The target is a gamma-butyrobetaine hydroxylase-like N-terminal domain-containing protein from Pseudoalteromonadaceae.

Target sequence: MYIVTKLHYHRKSKKLDIVFDDGLECSLTSEFLRTHSPSAQVQGHGTGMKLVLNKQHVAITKLEPVGHYAVRLSFDDGHNSGLYSWQYLRTLSTDHDTLWESYQQRVQEHNETEHTVPIKFVP

Starting binder: QAQNEAFVRRILSEIRARRERRINGWVLDEFSVDGTIIIVGLKRVSDGSQLIRILNLEELKRFLQ

Co-folded model of the target and the binder:
């Protein structure tokens, strides 16, 4: 079990620095945290994670410790239903590149299906 | 147990005094004790940056030395 010993949210860069008890350190953007929120609104109810879009500029407004095992993050878009356990933060930290690449691929696929090429009929 | 609680309360008073005046605008925002775990939250007034430390008692003692 991993334990977070320090959280430092940098308001200007919108990055959360995380230090774990084994010495691992990671810096995660507010956008990444928001788009991968553990909230049911994002994770779904067995239907897969929802694609959360247009969060490039989101910021965290509050970090609220819950016991000594998790933190609730409130974002300036009104989302505050995500409870980030230390284990979940560890997963986000260790799997960041894979998760971010997967998210970006989903965004690209979404954007491609939202763009239609007009079909012209040749008489 | 009671000795630890009195020590923690004294430390809280020192942190509040120091954080508000001596650490460039960092203000104590959160403090809680759950058994041997101490959670200290600070907020920087100038930009809204936030710092949370999760410490045991020995780490808190060193933090304040």
């Amino acid at each position: 079990m991993y334990i977070v010993t320090k959280l430092h949210y940098h308001r200007k860069s919108k990055k959360l620095d995380i230090v774990f008890d084994d010495g691992l350190e990671c810096s995660l953007t507010s956008e990444f945290l928001r788009t991968h929120s553990p909230s049911a609104q994002v994770q779904g109810h067995g239907t897969g994670m929802k694609l959360v879009l247009n969060k490039q500029h989101v910021a965290i407004t509050k970090l609220e410790p819950v016991g000594h095992y998790a933190v609730r993050l409130s974002f300036d878009d009104g989302h505050n239903s995500g409870l980030y356990s230390w284990q979940y933060l560890r997963t986000l930290s260790t799997d960041h590149d894979t998760l971010w690449e997967s998210y970006q691929q989903r965004v690209q696929e979404h954007n491609e299906t939202e763009h239609t090429v007009p079909i012209k009929f040749v008489p | 147990q009671a000795q630890n609680e009195a020590f923690v309360r004294r430390i809280l008073s020192e942190i509040r005094a120091r954080r508000e005046r001596r650490i460039n605008g960092w203000v104590l925002d959160e403090f809680s004790v759950d058994g041997t775990i101490i959670i200290v939250g600070l907020k920087r007034v100038s930009d809204g940056s936030q710092l949370i430390r999760i410490l045991n008692l020995e780490e808190l003692k060193r933090f304040l030395q």

All structures and effects described here are computed predictions about the binding interface, not measurements.

If we introduce E30R and S49D into the starting binder, should we expect it to improve? Yes, improvement is expected. Ser49, on the binder's third strand, hydrogen-bonds to the backbone of the target's Arg11. Asp49 keeps that bond, adds one to His8 and rests against His8 and His10, plausibly because a carboxylate suits these histidines. On the first strand, Arg30 touches the target's Pro65 as Glu30 did. Both mutations carry forward into the incumbent, the best design so far, on which each new trial builds.

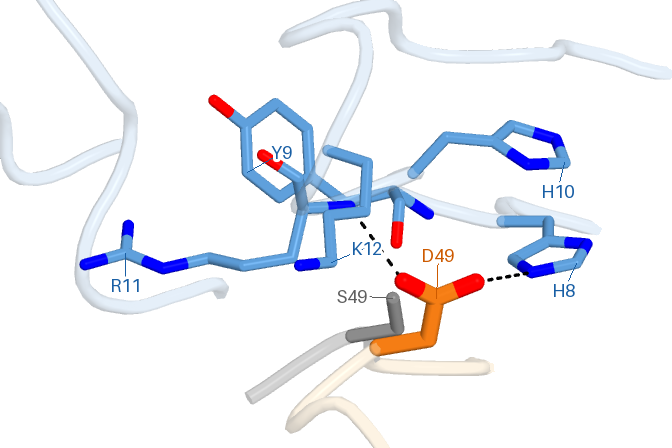
S49D beside the target's His8, His10 and Arg11, with the old side chain gray, the new one orange and target residues blue. Throughout, dashed lines are the polar contacts of just the one model drawn; the text counts only contacts that most of the models share.

Do R30Q and D49K compromise recognition of the target? Yes, predicted recognition suffers badly, and the binder has no reliable placement. Lys49 puts a long, positive side chain where aspartate bonded to the target's His8 and Arg11. That is a likely cause, though Gln30 may contribute.

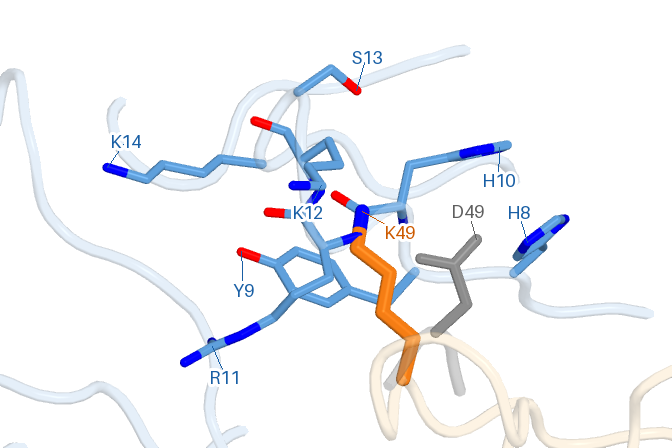
D49K, overlaid on the earlier design's pose, near the target's His8, His10 and Arg11.

Is binding preserved, improved or reduced following D34S, D49H, I52V and R53H? Predicted binding is greatly reduced, with no dependable complex. In the incumbent, Asp34 bonds to the target's His68, Asp49 to His8, Ile52 lies against Leu7, Leu63 and Pro65, and Arg53 touches Lys6. With all of these altered together, no single mutation can be blamed.

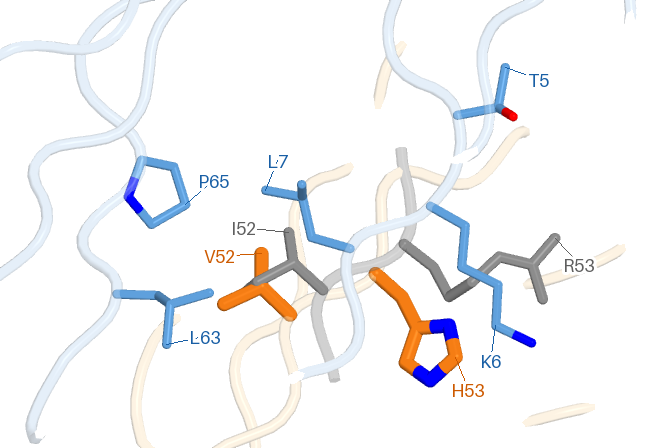
I52V and R53H near the target's Lys6, Leu7, Leu63 and Pro65.

Should we expect a better binder from D49E, Q50M and I54G? No, expect a steep decline, with the binding mode left uncertain. Glu49 retains the charge but lengthens its reach. Methionine cannot reproduce Gln50's side-chain hydrogen bonds to the target backbone at Thr61 and Leu63. Glycine removes the side chain that meets the target's Val4 and Thr5, and may also loosen the strand.

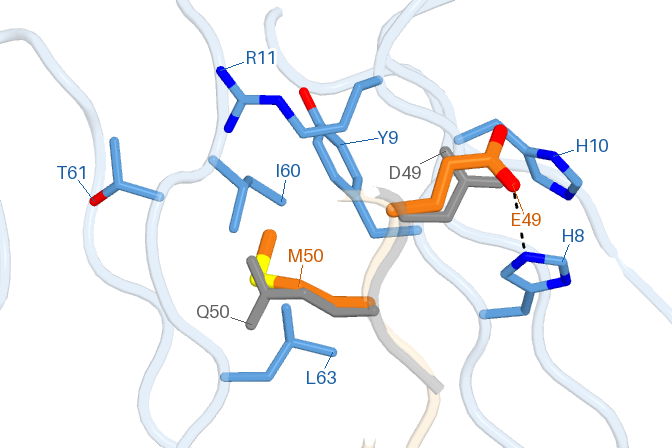
Q50M and D49E near the target's His8, Tyr9, Thr61 and Leu63.

Is recognition compromised by G48D, L51F, I52G and I54A? Yes, severely in the prediction, which yields no trustworthy arrangement. The binder's Gly48 only grazed the target's Arg11, while Leu51 lay against Lys6 and His8. Ile52 and Ile54 pair their backbones with the target's Leu7 and Thr5, and shrinking both probably strips hydrophobic support from that pairing.

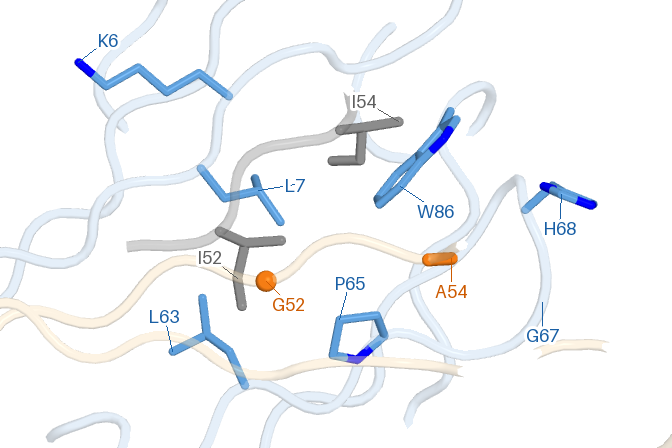
I52G and I54A near the target's Leu7, Leu63, Pro65 and Trp86.

Do V8A, R19P, N24H and I39V preserve, improve or reduce binding? Predicted binding improves. Binder position 8, in the helix, and positions 19 and 24, in loops, make no lasting target contact before or after. On the second strand, Val39 keeps Ile39's contact with the target's Pro65 but loses His68, and the binder's Arg30 leaves Pro65. The contacts do not explain the gain. All four mutations join the incumbent.

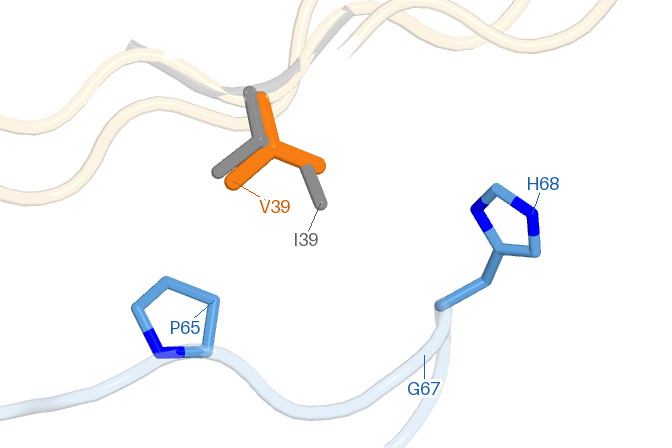
I39V beside the target's Pro65, Gly67 and His68.

If we make D47E, D49Y and R53Q, should the binder improve? No, expect a large decline and no well-defined complex. The binder's Asp47, in a loop, only brushed the target's Arg11, and Arg53 rested on Lys6. The strongest suspect is Tyr49, whose bulky, neutral ring is an unlikely substitute for the carboxylate beside the target's His8 and His10.

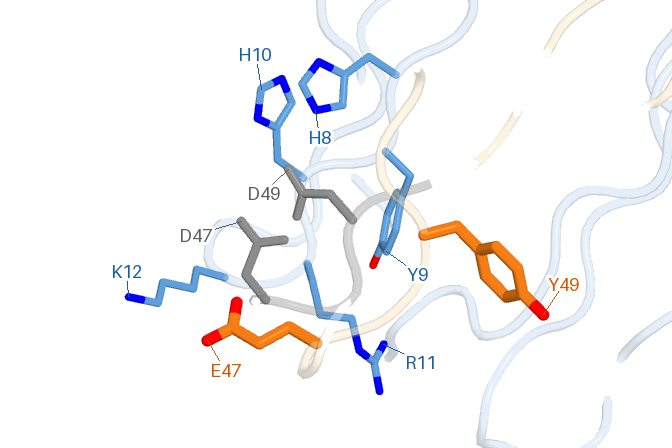
D49Y and D47E, overlaid on the earlier design's pose, near the target's His8, His10, Arg11 and Lys12.

Do I37A, D49S, L51W and R53F compromise recognition? Yes, modelled recognition falls sharply, and the binder's position becomes uncertain. Ala37 shortens a side chain that touched the target's His68, while Trp51 and Phe53 bring large rings to positions facing Lys6. The starting binder had a defined interface with Ser49, so that reversion alone probably does not explain the collapse.

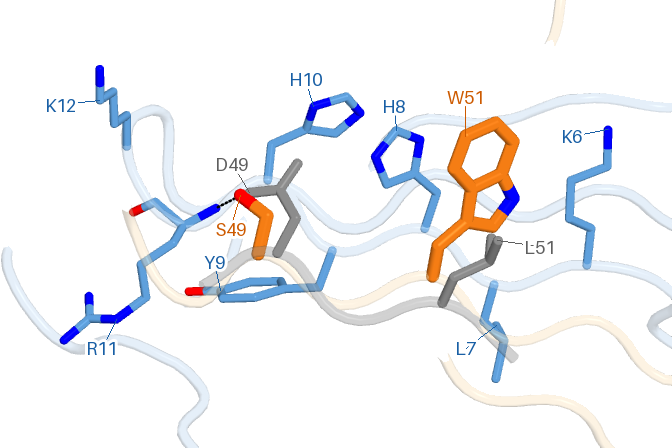
D49S and L51W near the target's Lys6, His8, His10 and Arg11.

Is binding preserved, improved or reduced after D34M and I52M? Predicted binding is reduced, although contacts spread. Met34 touches the target's Pro65, Gly67 and His68 but lacks Asp34's hydrogen bond to His68. Met52 keeps Ile52's contacts and also reaches Glu64 and Val71. The binder's Arg30 gains Glu64 and Pro65, while Gln50 loses its bond to the Leu63 backbone. The added packing apparently fails to repay the lost hydrogen bonds.

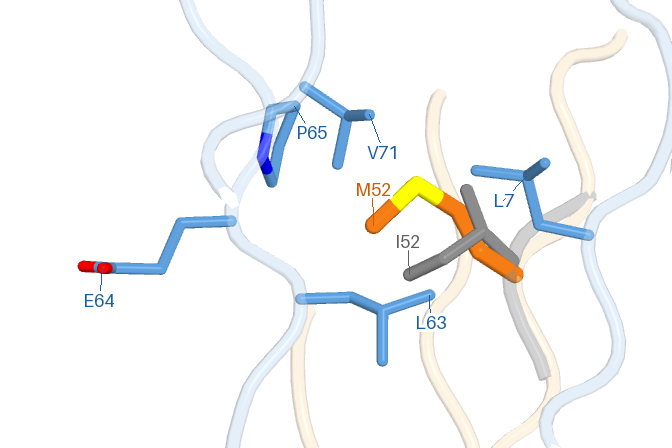
I52M among the target's Leu7, Leu63, Glu64, Pro65 and Val71.

Would we expect D34R, Q50I and I52T to improve the binder? No, expect a much worse design. Arg34 trades the target's His68 for backbone bonds at Pro65 and Gly67. Ile50 still pairs with Tyr9 but cannot make glutamine's bonds to Thr61 and Leu63. Thr52 keeps its backbone pairing yet loses the packing against Leu7, Leu63 and Pro65, suggesting that a small, polar side chain serves this hydrophobic patch poorly.

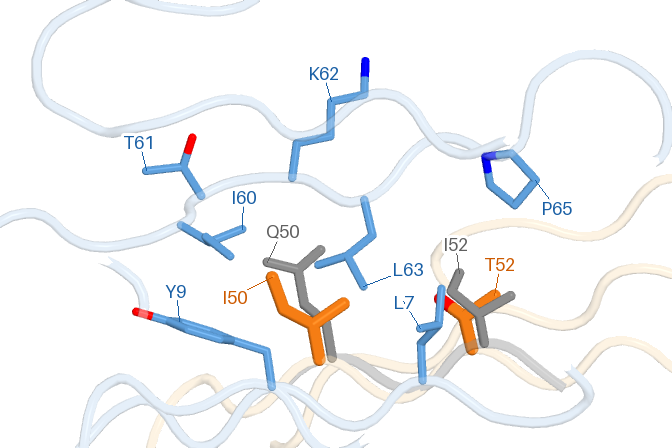
Q50I and I52T near the target's Leu7, Tyr9, Thr61, Leu63 and Pro65.

Do N4D, F31Y and K43R compromise recognition? No, recognition is predicted to improve. These positions lie in the binder's helix, first strand and second strand, respectively, and none touches the target consistently before or after. An effect on the binder's own fold is possible, but the contacts offer no explanation. All three mutations enter the incumbent.

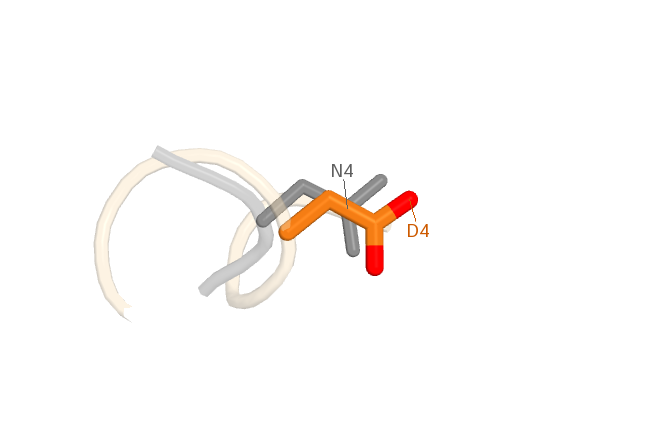
N4D, with no target residue close enough to be drawn.

Is binding preserved, improved or reduced following R30E and D47K? Predicted binding is greatly reduced. In this incumbent, Arg30 touches the target's Pro65 and sits near the similarly charged Lys62, so reversing its charge might seem helpful. Yet Glu30 makes no lasting contact, and the binder's Val39 also loses Pro65. Lys47, like Asp47, only skims the target's Arg11, though it brings positive charge toward a basic loop. Either mutation could be responsible.

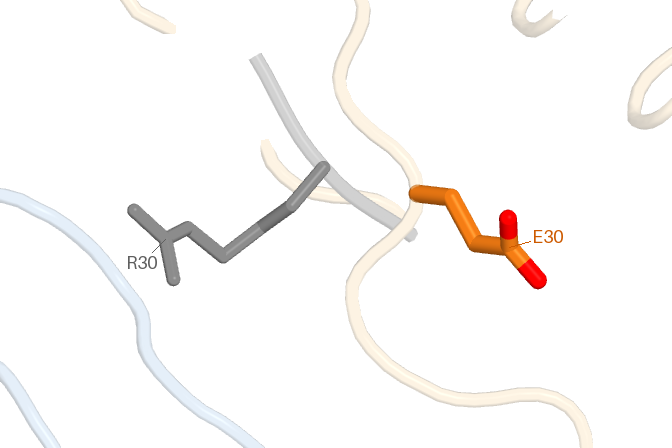
R30E, with the old binder overlaid on the new pose and no target residue close enough to be drawn.

If we introduce V39Q, L51T and I52T, should we expect improvement? No, expect a large decline. Gln39 gains a bond to the target's Gly67 backbone but loses His68, which Val39 touches in this incumbent. Thr51 bonds to the Leu7 backbone but leaves Lys6, and Thr52 loses Leu63 and Pro65. Among the binder's other residues, Arg30 gains a bond to the target's Leu63 backbone, Gln50 loses its own, and Arg53 nears the positive Lys6. New polar contacts seem a poor exchange for the hydrophobic packing.

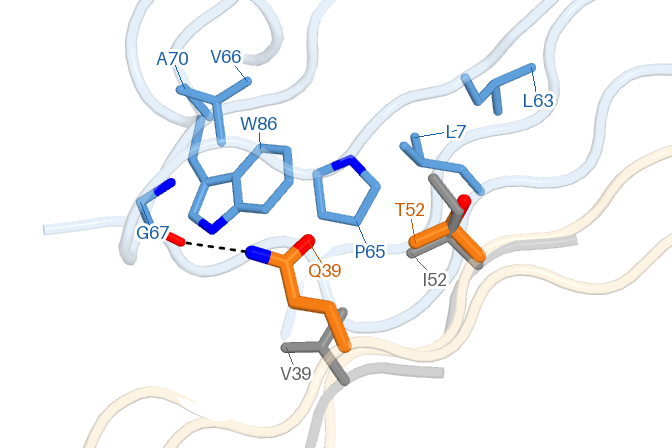
I52T and V39Q near the target's Leu7, Leu63, Pro65 and Gly67.

Is recognition compromised by D49Y and I54E? Yes, predicted recognition deteriorates greatly, leaving no credible placement. Tyr49 again removes the carboxylate beside the target's histidines. Glu54 puts a charge where isoleucine lay against the target's Thr5 and Trp86, which is probably costly next to that hydrophobic ring.

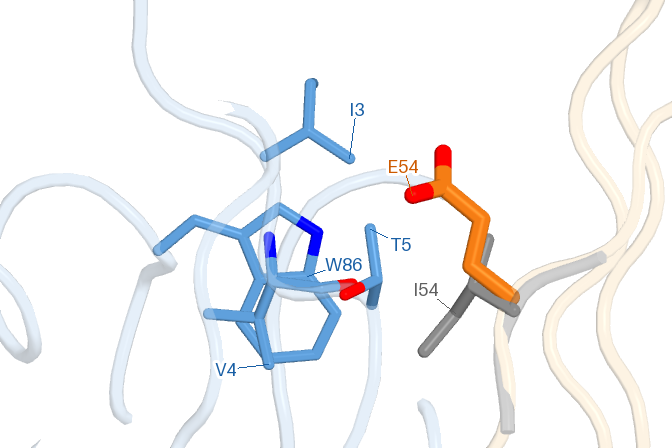
I54E near the target's Ile3, Val4, Thr5 and Trp86.

Do D49Y and L51M preserve, improve or reduce binding? Predicted binding drops steeply, again without a settled complex. Methionine is a fairly mild replacement for Leu51, which lies against the target's Lys6 and His8. Suspicion therefore falls on Tyr49, now seen with the same result alongside different partners, although never alone.

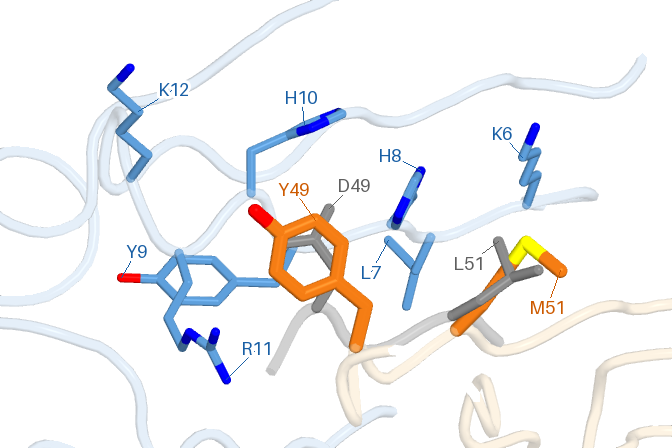
D49Y and L51M near the target's Lys6, His8, His10 and Arg11.

Should L51F, R53K and I54L give a better binder? No, expect a far poorer one, despite the conservative chemistry. Phe51 still meets the target's Lys6 and His8, but Lys53 only grazes Thr5 and Lys6, where Arg53 rested against Lys6. Leu54 keeps its backbone pairing and its Trp86 contact while losing side-chain contact with Thr5. These modest losses only partly explain the decline, but suggest that shape matters along this strand.

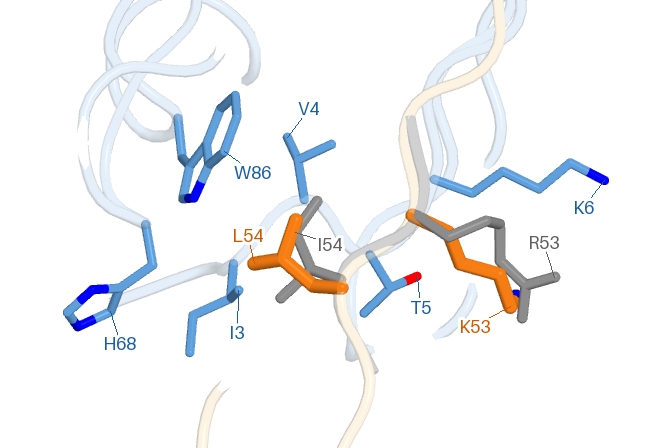
I54L and R53K near the target's Thr5, Lys6 and Trp86.

Do I37V, R44T, I52T and I54V compromise recognition? Yes, heavily in the prediction. Each side chain shrinks: Val37 loses the target's His68, Thr44 loses a faint contact with His8, Thr52 loses Leu63 and Pro65, and Val54 loses Trp86. The binder's Gln50 gains contact with the target's Lys62, and positions 52 and 54 stay paired. Backbone pairing appears insufficient without side chains that reach the neighboring surface.

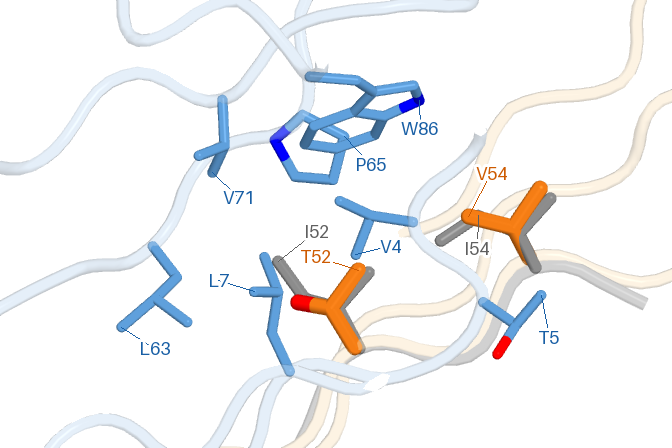
I52T and I54V near the target's Thr5, Leu7, Leu63, Pro65 and Trp86.

Is binding preserved, improved or reduced following V39A, Q50M and L51Y? Predicted binding is reduced. Ala39 keeps the target's Pro65 but loses His68, and Tyr51 keeps His8 but loses Lys6. Met50 stays paired with Tyr9 and spreads over Ile60 through Leu63, but forfeits glutamine's bonds to the Thr61 and Leu63 backbone. Broader packing here does not appear to offset the combined losses.

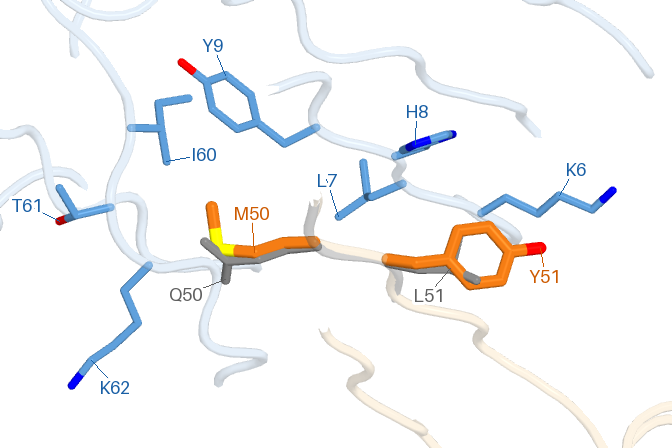
Q50M and L51Y near the target's Lys6, His8, Tyr9, Ile60 and Thr61.

The best design overall carries N4D, V8A, R19P, N24H, E30R, F31Y, I39V, K43R and S49D. It is predicted to be far better than the starting binder, and its interface is modelled with confidence.

Final binder: QAQDEAFARRILSEIRARPERRIHGWVLDRYSVDGTIIVVGLRRVSDGDQLIRILNLEELKRFLQ

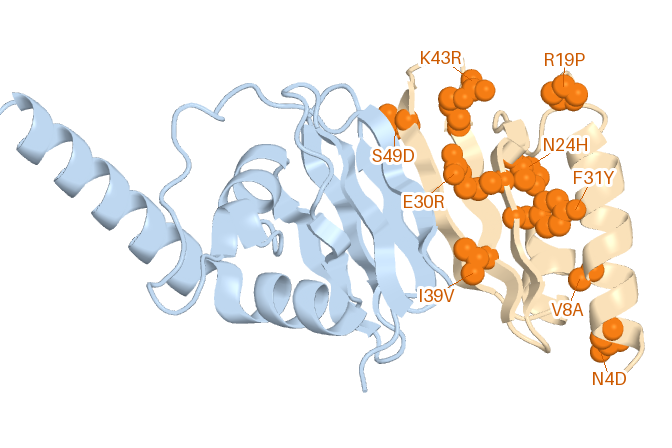
The final complex, with the target pale blue, the binder pale orange and side chains that differ from the start as orange spheres.

The predictions favor a binder strand whose residues 50, 52 and 54 pair with the target backbone at Tyr9, Leu7 and Thr5. They favor a short, acidic Asp49 beside the target's His8, His10 and Arg11, and a Gln50 that hydrogen-bonds to the backbone at Thr61 and Leu63. Hydrophobic, branched isoleucine suits both position 52, against Leu7, Leu63 and Pro65, and position 54, against Thr5 and Trp86. The binder's Leu51 covers the target's Lys6 and His8, and Arg53 adds contact with Lys6. Alongside this strand, the binder's Arg30, Asp34, Ile37 and Val39 cover the target's Pro65 and His68.

The predictions disfavor bulky or positive residues at binder position 49, loss of the amide at 50, aromatic rings at 51, and smaller or polar residues at 52 and 54. Even similar hydrophobic replacements at those last two positions appear only in poorer designs. Because every trial combines mutations, these preferences are inferences from recurring patterns.